Nanobody substitutions against a thioredoxin-like fold protein

The target is a thioredoxin-like fold domain-containing protein from a Gammaproteobacteria bacterium.

Target sequence: MRIKVEIFSAPNCNICGKAVDVLKKLCNEIGDEAGDQKITWRRVNVVEEIDLAVSLGIISTPSIVIDNKLVFSGLPSTSKLREVLLERLDNN

Starting nanobody, numbered sequentially along its chain: QVQLVESGGGLVQAGGSLRLSCAASGFTSSNGILAWYRQAPGKEREWVAAILVDVDYTKYADSVKGRFTISRDNAKNTVYLQMNSLKPEDTAVYYCYVRPTLSYWGQGTQVTVSA

This is the structural model for those sequences.
């Protein structure tokens, strides 16, 4: 059971750095507890992946995509993001 | 009901120019992705130009960079594609794409560039 988390960012996105930091810390915490192989994450630059962003329905940055599905537009609270990730691990 | 209407296509000689328009009705939006795609016969649809509205950033495919310009007029809910220095390989059906909350595609407008 492995989930793939992608955070989509853009060059002019002032809050994207903080959003990436939040996701990175959370994924590391989950990896330490559940196993590093259970969750992966990466940052995606929207302007280098326009067609991917279109196909996923990205409308703003940051956006969080889990297993190729757009789940959040914007950065949710850390607790909500953790809840969603843990739920996906249990069901996946 | 949301509708997108492309216009401005046609037949043009190589080196010529065309301006495509995509008029949106049924909604207004100041965010999302606005884009032009094209599909040539026997090929897959490909991205040509896009505006990322939330960060006001414009990006072009390498094959059209320096020749095409995407723009928008928010008051008219219209997206434009100015195509200069047209080449036969630019021949395609051009599609408008708008993503405010749902994805909308136009029906397409034919551009034919003769040698």

Every structure and binding effect described here is a computational prediction, not a measurement.

Problem. What does the nanobody substitution D54S do to predicted affinity for the target?

Solution. It reduces it. Position 54 lies in CDR2, where serine shortens the side chain and removes a negative charge. Neither nanobody can be placed reliably on the target, so contacts cannot explain the drop. The starting sequence remains the working design.

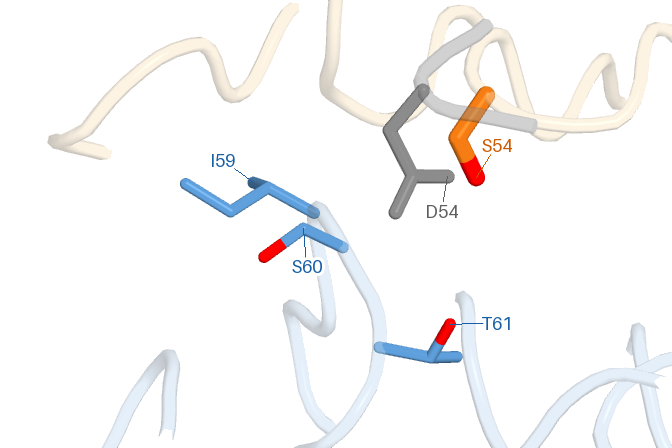
D54S near target I59, S60 and T61, with the old side chain gray, the new one orange and target residues blue. These views use one predicted model apiece and draw its polar contacts as dashes; the text goes by what most predictions agree on, which may be fewer bonds.

Problem. Following G32Y+D54Q, how does predicted binding compare with the working design's?

Solution. It is worse. The variant puts a ring in CDR1 and a neutral amide in CDR2, but still has no dependable binding geometry. The two effects cannot be separated, and neither substitution is kept.

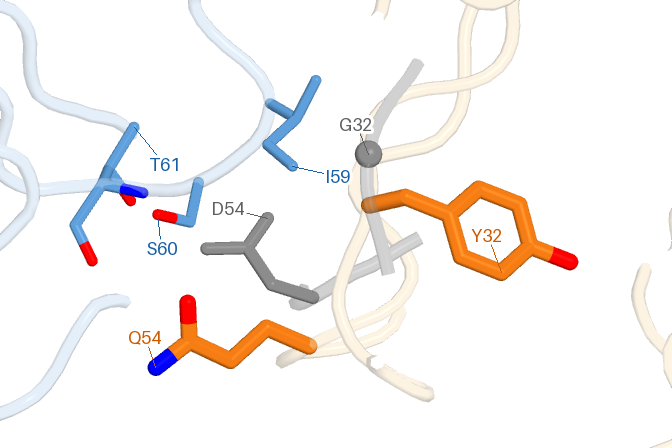
G32Y+D54Q near target I59, S60 and T61.

Problem. Is the L52I variant predicted to bind more tightly than the working design?

Solution. Yes, more tightly, and it becomes the working design. A well-defined complex now emerges, with I52 of CDR2 resting against target V46 and V47. Isoleucine branches closer to the backbone than leucine, which may fit this nonpolar helical surface better.

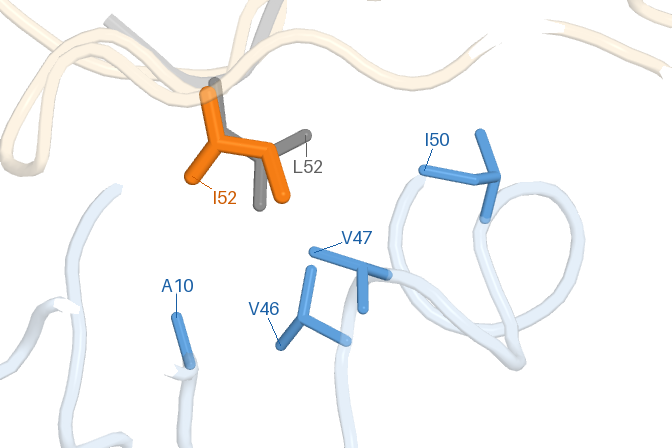
L52I among target A10, V46, V47 and I50.

Problem. What does K59W+Y97I do to computed affinity?

Solution. It reduces it sharply, and the pair is dropped. In the working design, K59 of CDR2 forms a salt bridge with target E48, and Y97 of CDR3 lies against target V54. The variant has no reliable placement. Losing the charge pair is a plausible cause, though losing the ring may also matter.

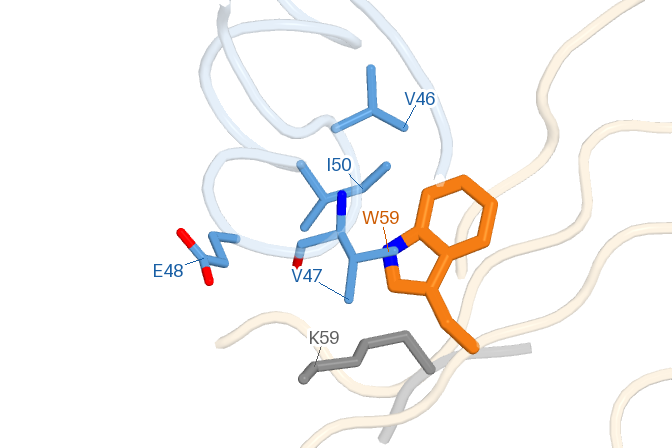
K59W beside target V46, V47, E48 and I50.

Problem. After Y57F, how does modelled binding compare with the working design's?

Solution. It is far worse, so Y57 stays. This CDR2 tyrosine packs against target P11 and V47, and with phenylalanine the complex becomes uncertain. Only the hydroxyl is removed, and no hydrogen bond to the target is seen for it, so the contacts leave this loss unexplained.

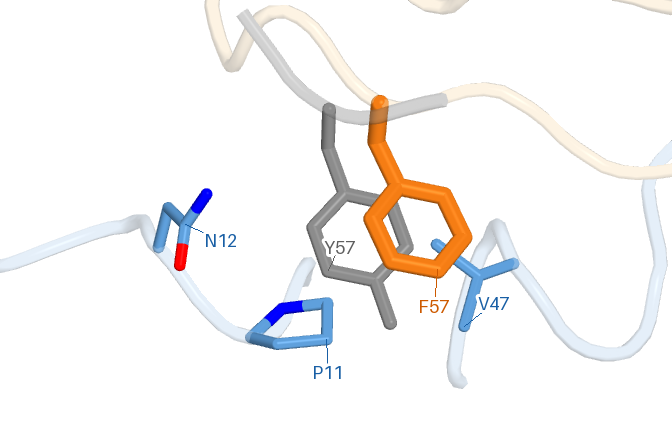
Y57F beside target P11, N12 and V47.

Problem. Is the R99G variant expected to bind more tightly than the working design?

Solution. No, less tightly, and it is set aside. R99 of CDR3 lies against target G57 and I59 and hydrogen-bonds to that glycine's backbone. The variant has no clear binding geometry, perhaps because removing the side chain both gives up contact and loosens the loop.

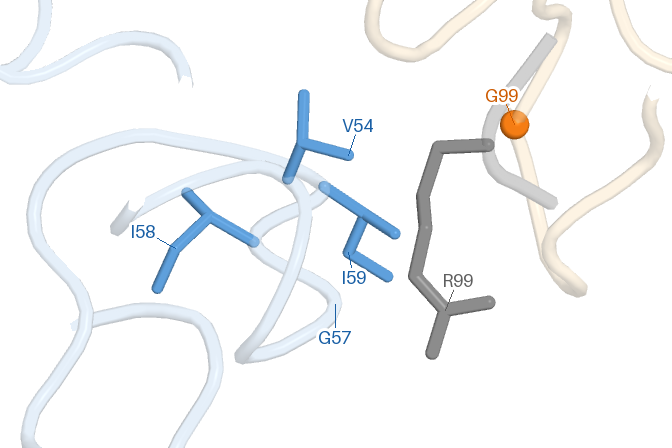
R99G laid onto the earlier design's pose, near target V54, G57, I58 and I59.

Problem. How does V55W+K59F affect predicted affinity?

Solution. It lowers it greatly, and both CDR2 substitutions are discarded. V55 sits against target loop residues A10, N12 and C13, with a backbone hydrogen bond to target N12. The variant cannot be placed with confidence. Tryptophan may crowd that loop, while phenylalanine cannot form the salt bridge to target E48.

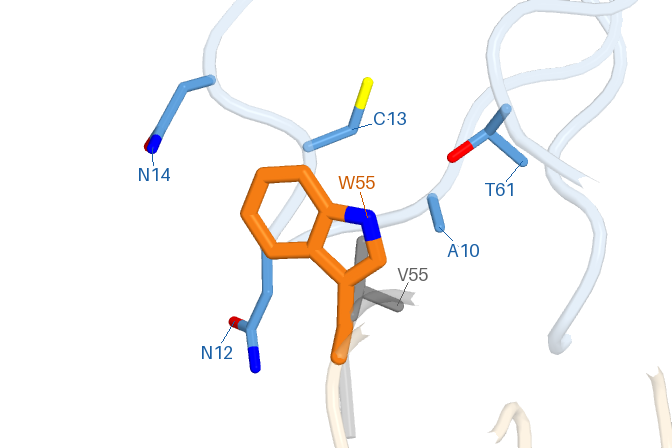
V55W laid onto the earlier design's pose, near target A10, N12, C13 and N14.

Problem. Following D54W, how does the nanobody compare with the working design in predicted binding?

Solution. It binds far better in the model, and W54 is carried forward. D54 touches target S60 and hydrogen-bonds to target T61, including its backbone. Tryptophan retains a hydrogen bond to that threonine while spreading across target I58, I59, S60 and T61. Its broad ring probably suits this partly nonpolar loop well enough to outweigh two losses: the backbone hydrogen bond from G32 to target I59, and the contact of I52 with target V47.

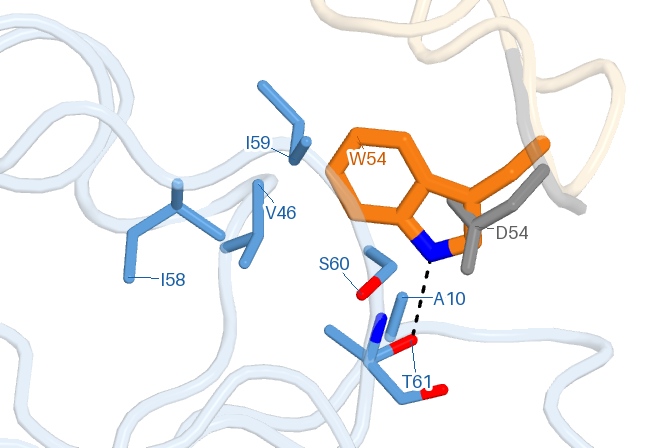
D54W beside target I58, I59, S60 and T61.

Problem. Is the N31I variant predicted to bind more tightly than the working design?

Solution. No, much less tightly, and it is not kept. N31 of CDR1 only grazes target I59, yet isoleucine leaves the complex poorly defined. So faint a contact does not account for the result.

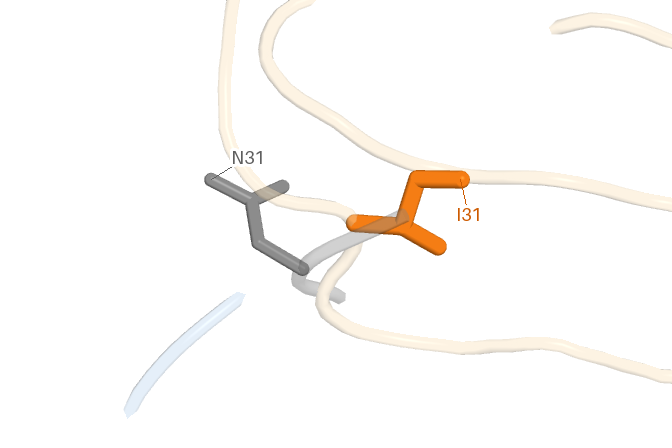
N31I, with no target residue close enough to be drawn.

Problem. What does N31D+W54Q do to modelled affinity?

Solution. It reduces it steeply, so the working design stands. The variant adds a charge at the interface's edge, removes the ring covering target I58 through T61, and has no trustworthy placement. The ring's broader contacts make its loss the likelier cause, though this pair alone cannot show that.

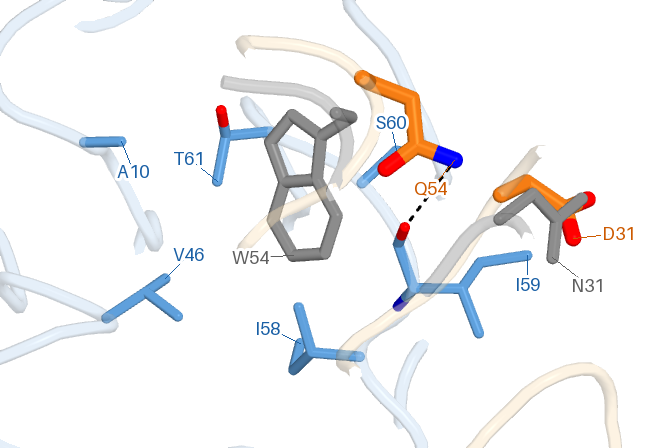
N31D+W54Q with target V46, I58, I59, S60 and T61.

Problem. With G32E+K59V, how does computed binding compare with the working design's?

Solution. It is far worse, and neither is retained. G32 just brushes target I59, while K59 pairs with target E48 and hydrogen-bonds to the backbone of target V47. Valine's side chain can make neither polar interaction, and glutamate may fit poorly in place of glycine. Either could explain why no clear complex remains.

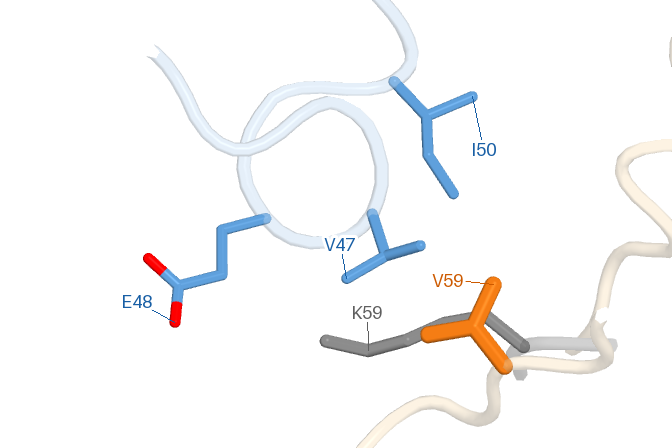
K59V beside target V47, E48 and I50.

Problem. Is the W54S variant expected to bind more tightly than the working design?

Solution. No, far less tightly, so W54 stays. Serine can form hydrogen bonds but is too small to span target I58 through T61, and the binding geometry becomes uncertain. This suggests that the ring's packing is central.

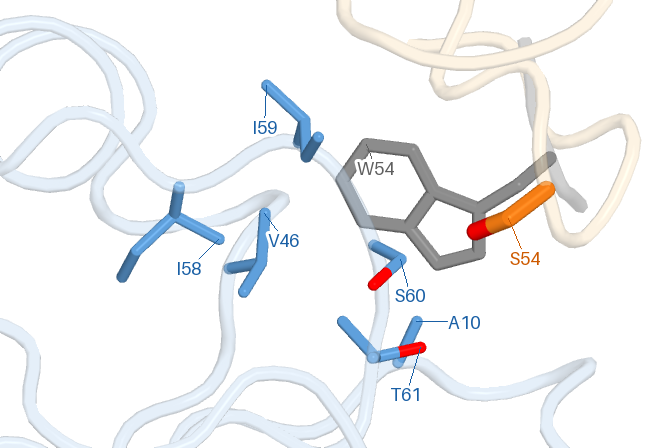
W54S near target I58, I59, S60 and T61.

Problem. What does I52F+T101H do to predicted affinity?

Solution. It raises it, and both join the working design. Where I52 reaches only target V46, F52 covers target V46, V47 and I50. The backbone hydrogen bond between G32 and target I59 returns, although I33 leaves target A53 and V54, and A50 loses its packing against target I50. Position 101 in CDR3 makes no lasting contact before or after. Better hydrophobic coverage by F52 is the likelier explanation, but it is not tested alone.

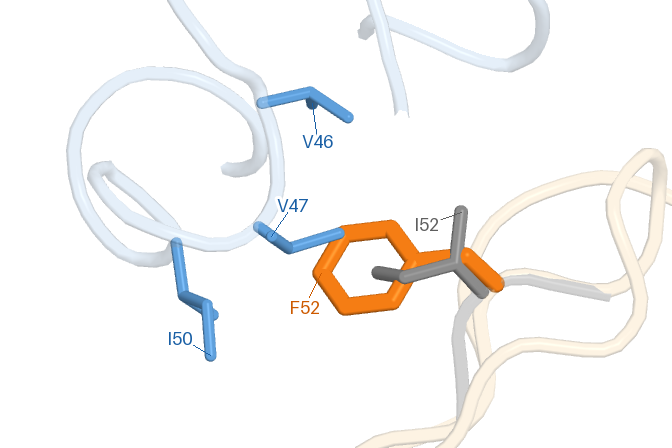
I52F beside target V46, V47 and I50.

Problem. After A50K+F52Q, how does modelled binding compare with the working design's?

Solution. It is much worse, and the pair is dropped. In CDR2, A50 lightly touches target I50, next to the patch covered by F52. A charge and a polar amide probably suit this nonpolar surface poorly, and the variant has no reliable placement.

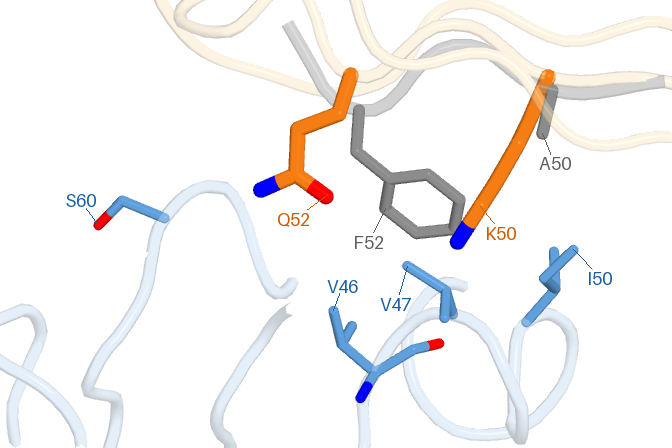
A50K+F52Q laid onto the earlier design's pose, near target V46, V47, I50 and S60.

Problem. Is the G32N+R99E variant predicted to bind more tightly than the working design?

Solution. No, less tightly, and neither is kept. The complex stays defined, but N32 merely grazes target I59, losing glycine's backbone hydrogen bond. E99 also gives up arginine's contacts with target G57 and I59. Either substitution could be responsible.

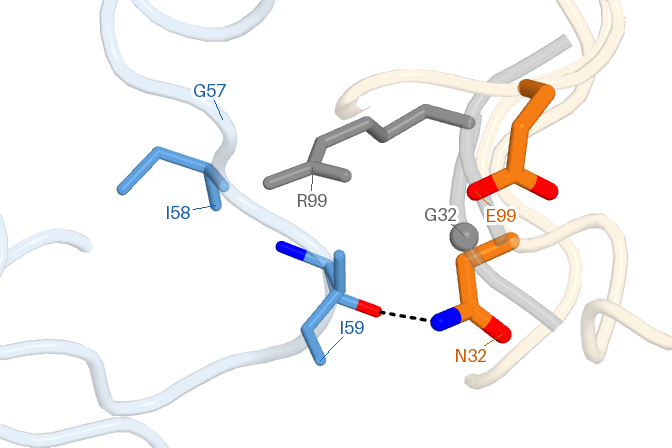
G32N+R99E near target G57, I58 and I59.

Problem. How does F52R affect computed affinity?

Solution. It reduces it greatly, so F52 remains. Arginine replaces the ring facing target V46, V47 and I50, and no dependable complex results. Those side chains offer no partner for a charge, so burying one there is probably costly.

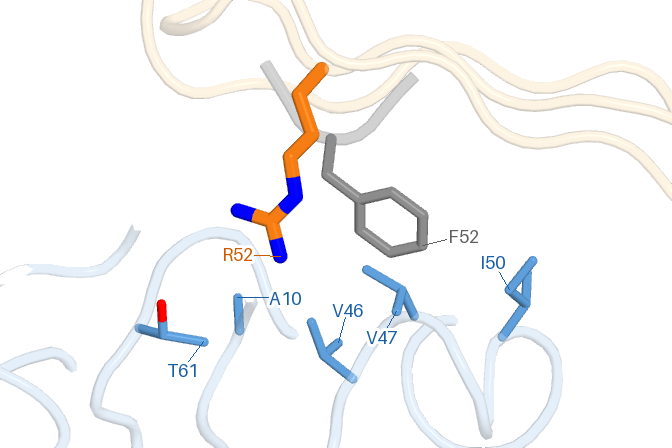
F52R laid onto the earlier design's pose, near target V46, V47 and I50.

Problem. Following N31D+R99I, how does predicted binding compare with the working design's?

Solution. It is better, and both are carried forward. D31 just reaches target I59, whereas N31 has no persistent contact in the preceding design. I99 loses arginine's packing against target G57 and I59. These contacts do not explain the gain. They do suggest that R99G suffers from something besides lost arginine contacts, and the outcome points further toward W54Q as the liability in N31D+W54Q.

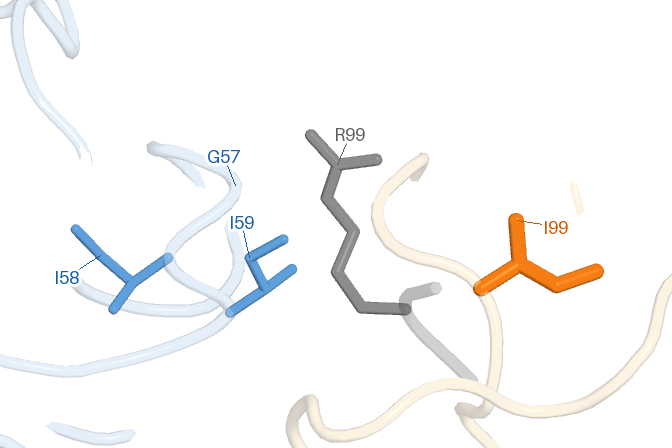
R99I near target G57, I58 and I59.

Problem. Is the Y97K variant expected to bind more tightly than the working design?

Solution. No, less tightly, so Y97 stays. Lysine still lies against target V54, and contacts even appear elsewhere: I33 with target A53 and V54, and I99 with target V54. A flexible, charged chain may nevertheless cover that valine less favorably than a ring.

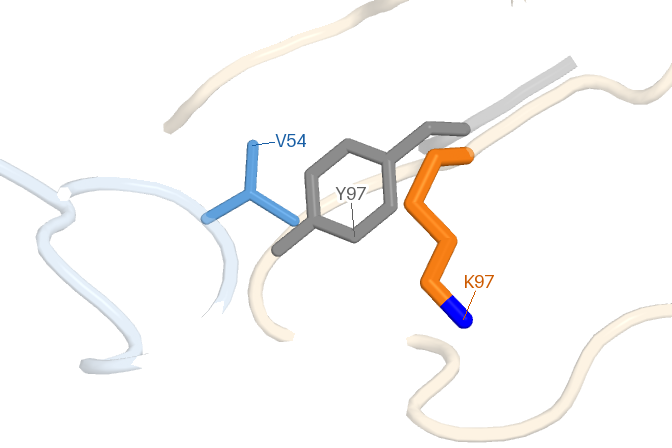
Y97K beside target V54.

Problem. What does W54N do to predicted affinity?

Solution. It reduces it sharply, and W54 is retained. Tryptophan here contacts target V46, I59, S60 and T61 and hydrogen-bonds to the threonine. With asparagine the placement becomes uncertain. As with serine and glutamine, hydrogen-bonding ability apparently cannot replace a broad aromatic surface.

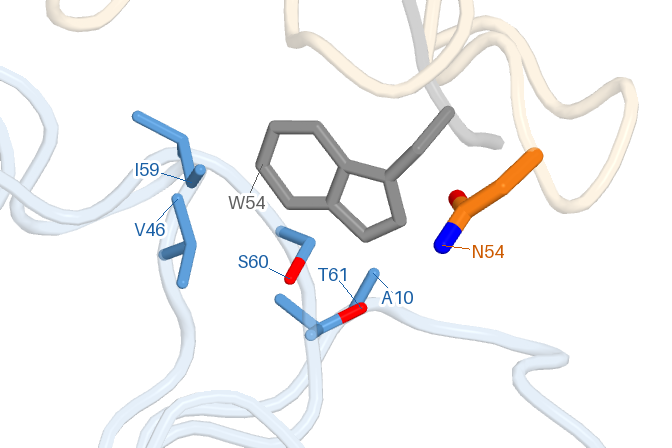
W54N among target A10, V46, I59, S60 and T61.

The best design carries N31D+L52F+D54W+R99I+T101H. It has a confidently modelled interface and is predicted to bind far better than the starting nanobody.

Final sequence: QVQLVESGGGLVQAGGSLRLSCAASGFTSSDGILAWYRQAPGKEREWVAAIFVWVDYTKYADSVKGRFTISRDNAKNTVYLQMNSLKPEDTAVYYCYVIPHLSYWGQGTQVTVSA

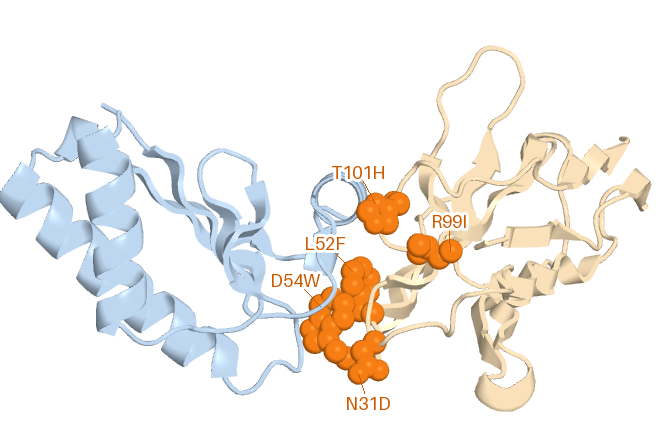
The final complex, with the target pale blue, the nanobody pale orange and side chains that differ from the start as orange spheres.

The predictions favor an interface carried mainly by CDR2. They prefer tryptophan at nanobody position 54, across the target's I59 to T61 loop, and a hydrophobic residue at 52, phenylalanine in the best design, over target V46, V47 and I50. They favor keeping Y57 against target P11 and V47. Compact V55 beside target A10, N12 and C13 and positive K59 opposite target E48 also look worth keeping, though both are changed only in pairs.

Outside CDR2, the predictions prefer tyrosine to lysine at 97, against target V54, and tentatively glycine at 32. The modelled interface also includes three untested contacts: framework Y37 hydrogen-bonds to target D51, framework W47 meets target I50, and P100 meets target I59. The changes to avoid, by these predictions, are smaller polar residues at 54, charged or polar residues at 52, phenylalanine at 57, isoleucine at 31 and glycine at 99.